# Shaping a nanobody against a bacterial phosphatidylinositol kinase

Let's begin with the starting design, a 117-residue nanobody, and its target, a phosphatidylinositol kinase (possibly just one domain) from an Acidimicrobiia bacterium.

Target: MVTTSDRDLSDGRVELTEIIGEFVSASNLTVLAIDAAGAKWVYKAERAMTELWDFDARTLPRREVAAFVLSEALGLDLIPLTALATGPLGPGSAQRFVEVDEAFDPRPLFVPEVSDALWPLAVLDILSNNADRKLGHLLSEREKLWAIDNGLTFHPEPKLRTVLWGLAGRRVPDQLLKAVASVEAQLGSGLDQELLRLIDKTSVAALRNRAQNLLTTGVHPLPPIDRPAMPWPVW

Starting nanobody: QVQLQESGGGLVQPGGSLRLSCAASGSDFIIDIMGWYRQAPGKQRELVAAIFARGIADYADSVKGRFTISRDNAKNTVYLQMNSLKPEDTAVYYCTAIDFREPSDYWGQGTQVTVSS

Co-folded model of the target and the binder:
Amino acid sequence: MVTTSDRDLSDGRVELTEIIGEFVSASNLTVLAIDAAGAKWVYKAERAMTELWDFDARTLPRREVAAFVLSEALGLDLIPLTALATGPLGPGSAQRFVEVDEAFDPRPLFVPEVSDALWPLAVLDILSNNADRKLGHLLSEREKLWAIDNGLTFHPEPKLRTVLWGLAGRRVPDQLLKAVASVEAQLGSGLDQELLRLIDKTSVAALRNRAQNLLTTGVHPLPPIDRPAMPWPVW
Amino acid sequence: QVQLQESGGGLVQPGGSLRLSCAASGSDFIIDIMGWYRQAPGKQRELVAAIFARGIADYADSVKGRFTISRDNAKNTVYLQMNSLKPEDTAVYYCTAIDFREPSDYWGQGTQVTVSS
């Protein structure tokens, strides 16, 4: 039996053949779909996105993919495989379906005294300018942590909104600063071209500026005082 | 187990002011997030304001510039100063608390605020 999964992997795109369920969501249509090989994907179609006043709704699936590209470039392995997709609802994104541990509660990880384990997540969110880092965006799959719902990212203006301000003002671990330096250099030599297929030039330039600023300060930014600092609801 | 005690609601004329208070007990730690939601008849409960332990505060657009949230961490108490009140602010106001060390979000019983001439 011949599959088409090699084509999907080789060009970085996923072809979705059938919608098999719908996630209950307050904001945007998100469906469970399968590809020709029967693999399950979380599918977010551009045409089904609701415009958020800060973001063009049609760009949200591409921003999910851009966040995955950044996570991989940082060497973090924090975001499930996410790629551009085509399917019954048209172009969008597909993210590998995560088999969640039902009893997992992310809340204890955010306790300020023990949140050091979330430094990789914090660095991803600083660089991506994540406008919506909520408690419910961490999943556990057989004790592996995954960060999801990364669509409100890469705005060229400062938009960081997070529940993870416990790390504010603290020094970023050296190994993560090395990863940021590598990404900053790659944004001059190929990563920028990869991201430009997903987000606009102004957004890529702003990403590089955030990387440079983080390398200069070496510390997690302080919360803003003149704009929202927290996602609401916090879940 | 956190318990929330609200006070300060009542009847006020348009343009008037009220100050709500909510004291949390039953935690050995500063509560990470405290805040206020409100629910008008026939409407969904909505965020009014919330404040993080380190003083970061966020507001619903409808109350920015009129309401101020603050907290006293030594008392685990949150306050909502409500100025320039409008009839549209009439609702039951609920205190809420999130302690990241505890498995549950906590809610008060609610306090009525009525803005009417």

Residues are numbered sequentially along each chain, without an antibody numbering scheme. Every structure and effect we discuss comes from comparing computed complexes, and nothing is measured.

The nanobody's CDR2 faces the target's Trp165 and the loop around Met230, with Asp58 hydrogen bonding to that loop's backbone. Ile33 of CDR1 touches the target's Met230, and framework Leu47 rests on its Trp232. In CDR3, Phe100 sits against the target's Phe110 and Leu135, while Arg101 and Asp105 form salt bridges to its Glu113 and Arg107, respectively.

Each round alters the current lead, our best design so far, and is judged against it.

## CDR3 beside the target's Arg107

Once E102W is made, the predicted interaction is undermined. The nanobody's Glu102 only grazes the target's Arg107, and the variant has no reliable pose. Bulk or lost negative charge may matter, but the contacts don't settle it.

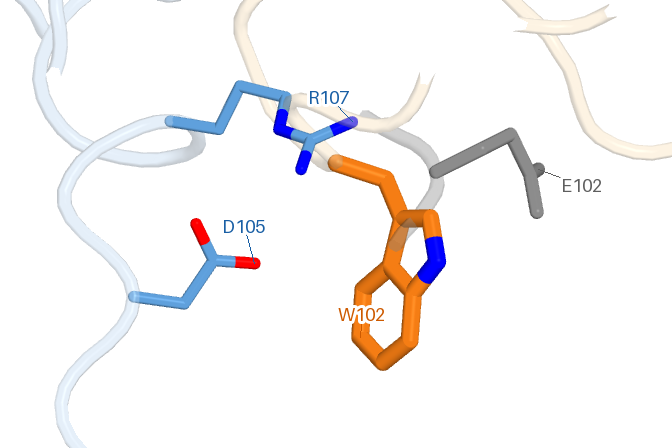
E102W, laid onto the earlier pose near the target's Asp105 and Arg107, with the old side chain gray, the new one orange and target residues blue. Throughout, dashed lines are the polar contacts of just the one model drawn; the description keeps to bonds found in a majority of the models.

Next, the P103N variant is predicted to bind less tightly than the current lead. Pro103 lightly brushes the target's Asp105 and Arg107. With asparagine the model cannot place the nanobody confidently, so we keep proline.

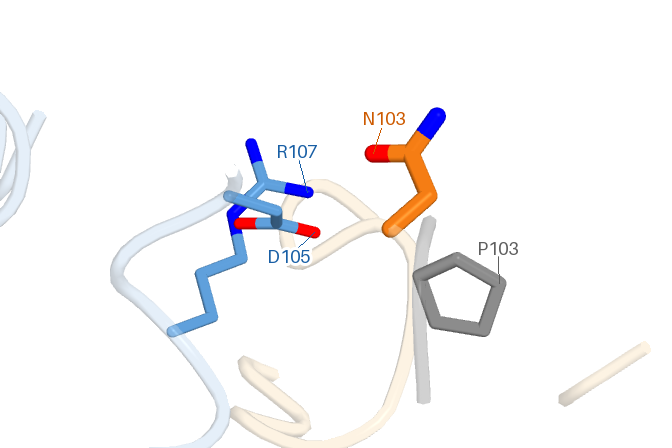
P103N beside the target's Asp105 and Arg107.

Per the model, P103S probably enhances recognition. Ser103 makes a backbone hydrogen bond to the target's Arg107 and packs against Pro108, although the nanobody's Ile33 leaves Met230. Replacing proline frees the backbone, but asparagine does that too, so serine's small size may be what suits this spot. This becomes the current lead.

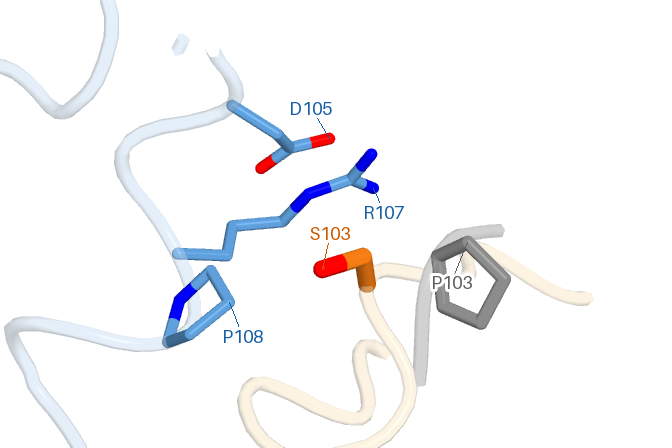
P103S with the target's Asp105, Arg107 and Pro108.

## CDR1 and CDR2

With F52V, the modelled interaction is severely undermined. In the current lead, Phe52 of CDR2 just skims the target's Val163 and Gly166. The variant lacks a dependable pose, perhaps because short, branched valine cannot reach across the gap.

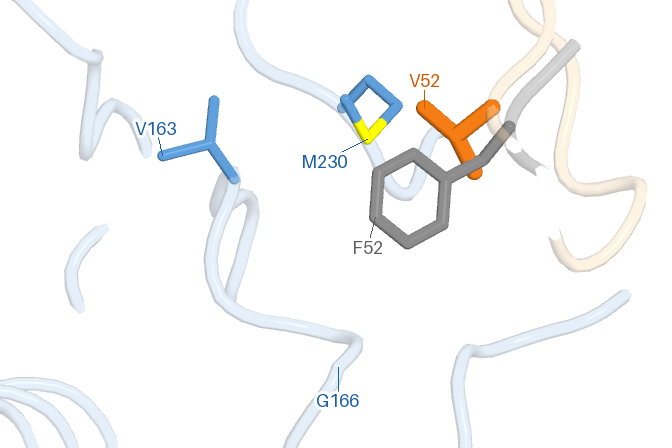
F52V near the target's Val163, Gly166 and Met230.

The I31L variant is expected to bind about as tightly as the current lead. Neither side chain at this CDR1 position contacts the target steadily, which may explain the tolerance. The nanobody's Phe52 does settle against Val163, but the lead is unchanged.

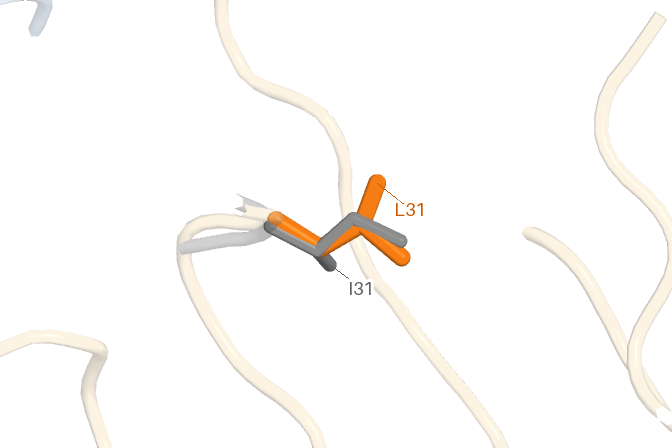
I31L, with no target residue close enough to draw.

The model suggests that F52M probably improves recognition. Where phenylalanine makes only glancing contact, Met52 nestles against the target's Val163, Trp165 and Met230. Methionine is longer than valine and more pliable than phenylalanine, so it plausibly fits this hydrophobic surface better than either. We carry it forward.

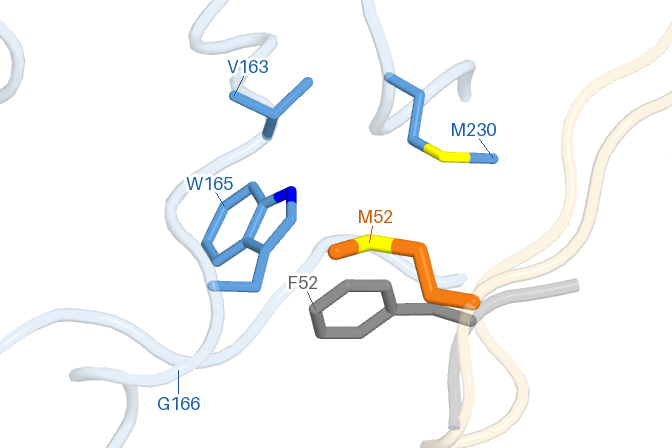
F52M among the target's Val163, Trp165, Gly166 and Met230.

Make D32N, and the predicted interaction weakens drastically. Asp32 of CDR1 scarcely meets the target's Pro112, yet its neutral counterpart leaves no trustworthy pose. That faint contact cannot explain so large an effect, and aspartate stays.

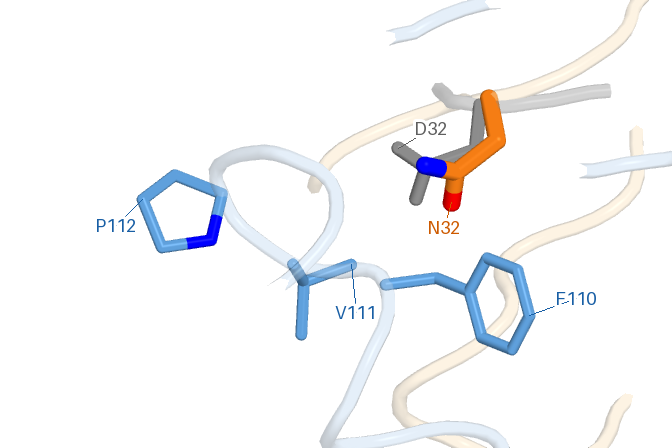
D32N near the target's Phe110, Val111 and Pro112.

For D58Y, the prediction is looser binding than the current lead. The nanobody's Asp58 packs against the target's Pro228 and Met230 and hydrogen bonds to the backbone of Ala229 and Met230. Tyrosine lies against Met230 and Trp232 without those bonds.

Elsewhere, the nanobody's Tyr37 reaches Trp232, its Ile56 reaches Ala229 and its Arg54 bonds to the Gly166 backbone, while its Asp105 loses a hydrogen bond to Trp235. The new contacts apparently do not repay the lost ones.

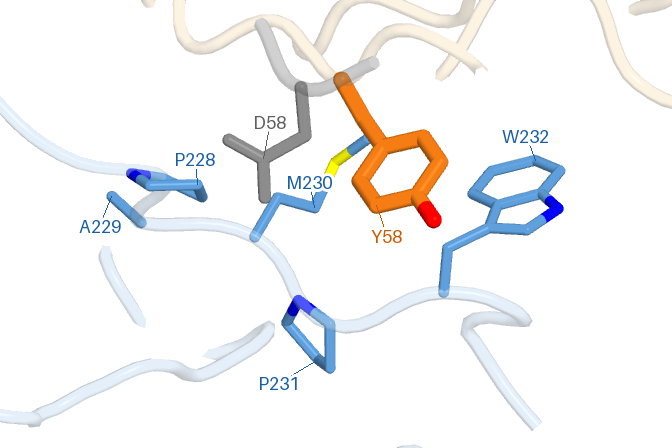
D58Y along the target's loop from Pro228 to Trp232.

## CDR3 around the target's Phe110 and Arg107

By the model's account, F100V probably impairs recognition severely. The nanobody's Phe100 is cradled by the target's Arg107, Phe110, Val111 and Leu135. Valine yields no convincing pose, and is presumably too small to fill that space.

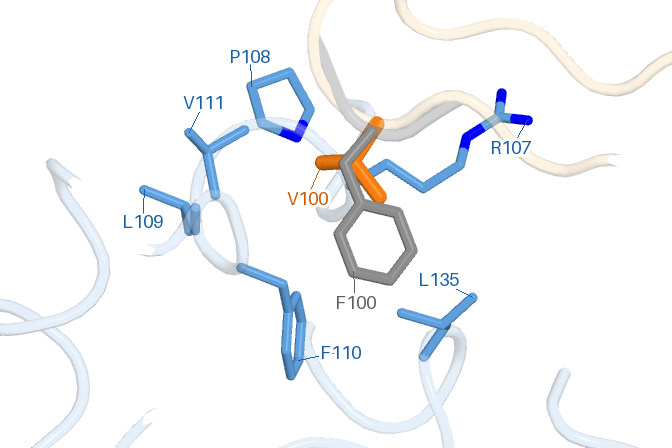
F100V, laid onto the earlier pose near the target's Arg107, Phe110, Val111 and Leu135.

Once F100Y is made, the computed interaction is badly undermined. Tyrosine keeps the ring and adds only a hydroxyl, yet the pose again becomes uncertain. The site seems to need a full ring with no room for a polar tip, so Phe100 remains.

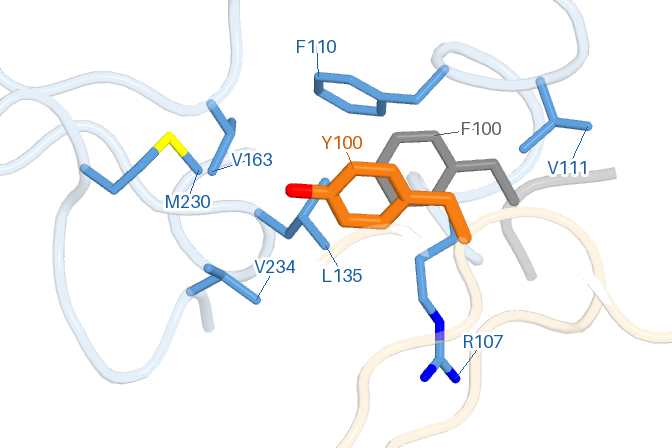
F100Y with target residues including Phe110, Leu135, Met230 and Val234.

The D105Y variant is predicted to bind far less tightly than the current lead. The nanobody's Asp105 pairs with the target's Arg107 and hydrogen bonds to Trp235. Tyrosine gives no settled pose, plausibly because a bulky neutral ring cannot supply the salt bridge.

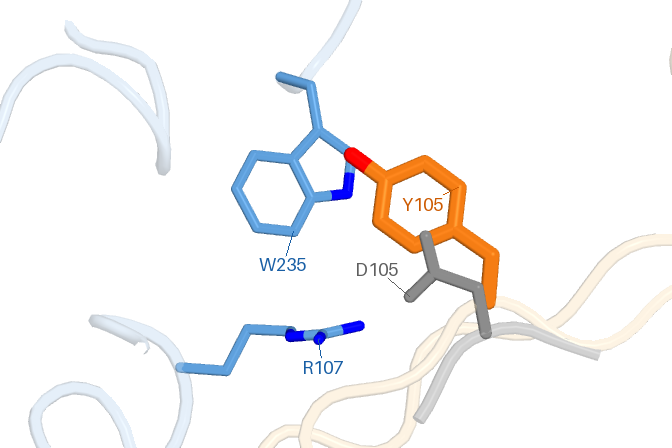
D105Y, laid onto the earlier pose beside the target's Arg107 and Trp235.

## CDR2 and CDR3 along the target's C-terminal loop

Per the model, the paired replacement R54T/D58N probably enhances recognition. The nanobody's Arg54 only skirts the target's Trp165, Gly166 and Ala168, and threonine has no consistent contact. Asn58 keeps the hydrogen bond to the Met230 backbone and packs against Met230 and Trp232, giving up Pro228 and the Ala229 bond. The nanobody's Ile56 gains Ala229, while its Asp105 loses the Trp235 bond.

A neutral amide may suit these nonpolar surroundings, but neither replacement is tested alone, so neither can claim the credit. Both go forward.

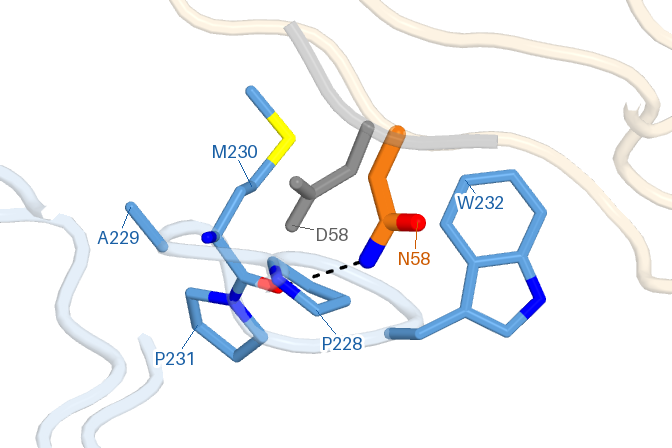
D58N along the target's loop from Pro228 to Trp232.

With I98D in place, the predicted interaction is strengthened. Ile98 of CDR3 leans on the target's Leu135, whereas aspartate forms a salt bridge with Arg107. The nanobody's Ile33 and Ala50 also gain contact with Met230, though its Ser103 leaves Pro108. The charge pair seems worth more than the hydrophobic contact it replaces, and this becomes the current lead.

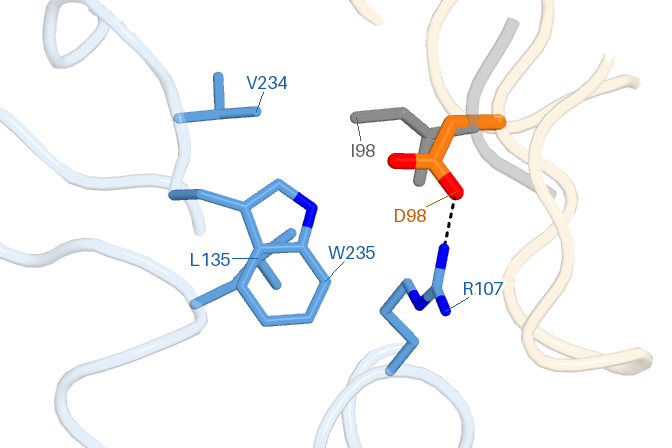
I98D with the target's Arg107, Leu135, Val234 and Trp235.

The N58I variant is expected to bind less tightly than the current lead. Isoleucine still touches the target's Met230 and Trp232, but its side chain cannot hydrogen bond to the backbone. The nanobody's Tyr37 gains Trp232, while its Ile33 and Ala50 lose Met230. As with tyrosine here, packing appears to be a poor substitute for that bond.

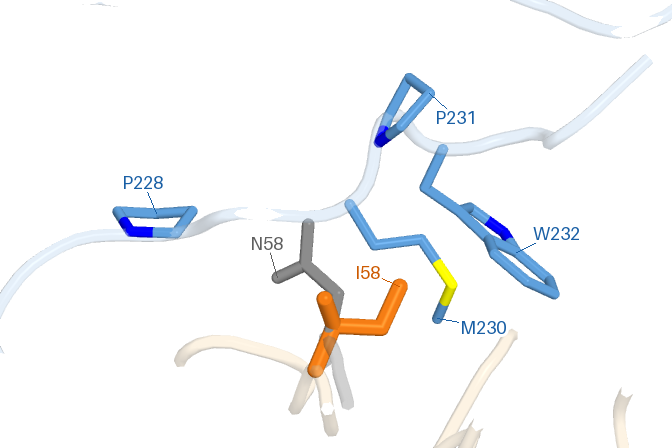
N58I near the target's Pro228, Met230, Pro231 and Trp232.

## The whole interface

Our best design carries F52M/R54T/D58N/I98D/P103S. Its modelled interface is confident, and it is predicted to bind far better than the start.

Final nanobody: QVQLQESGGGLVQPGGSLRLSCAASGSDFIIDIMGWYRQAPGKQRELVAAIMATGIANYADSVKGRFTISRDNAKNTVYLQMNSLKPEDTAVYYCTADDFRESSDYWGQGTQVTVSS

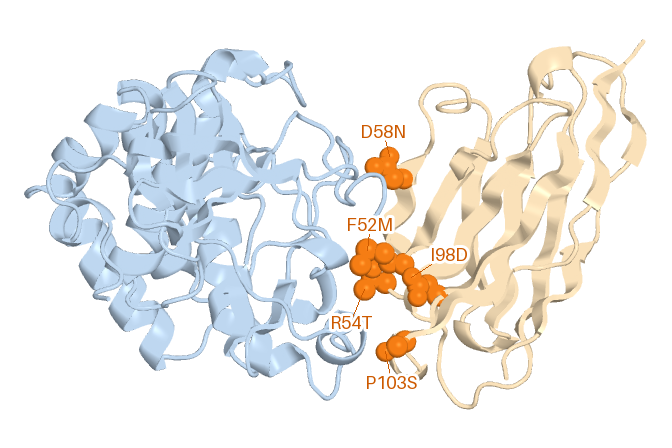
The final complex, with the target pale blue, the nanobody pale orange and side chains that differ from the start as orange spheres.

So what does this target want? Around its Trp165, Met230 and Trp232, the predictions favor hydrophobic packing from the nanobody's Ile33, Leu47, Ala50, Ile56 and a flexible Met52. Position 58 does best with a compact polar side chain that bonds to the Met230 backbone.

In CDR3, they favor phenylalanine at 100 against the target's Phe110 and Leu135, aspartate at 98 and serine at 103 for its Arg107, and retain Arg101 opposite its Glu113.

They argue against valine at 52 or 100, tyrosine at 58, 100 or 105, isoleucine at 58 and asparagine at 103. They also favor keeping the nanobody's Asp32, Glu102 and Asp105: none is among the main final contacts, yet the replacement tried at each weakens predicted binding.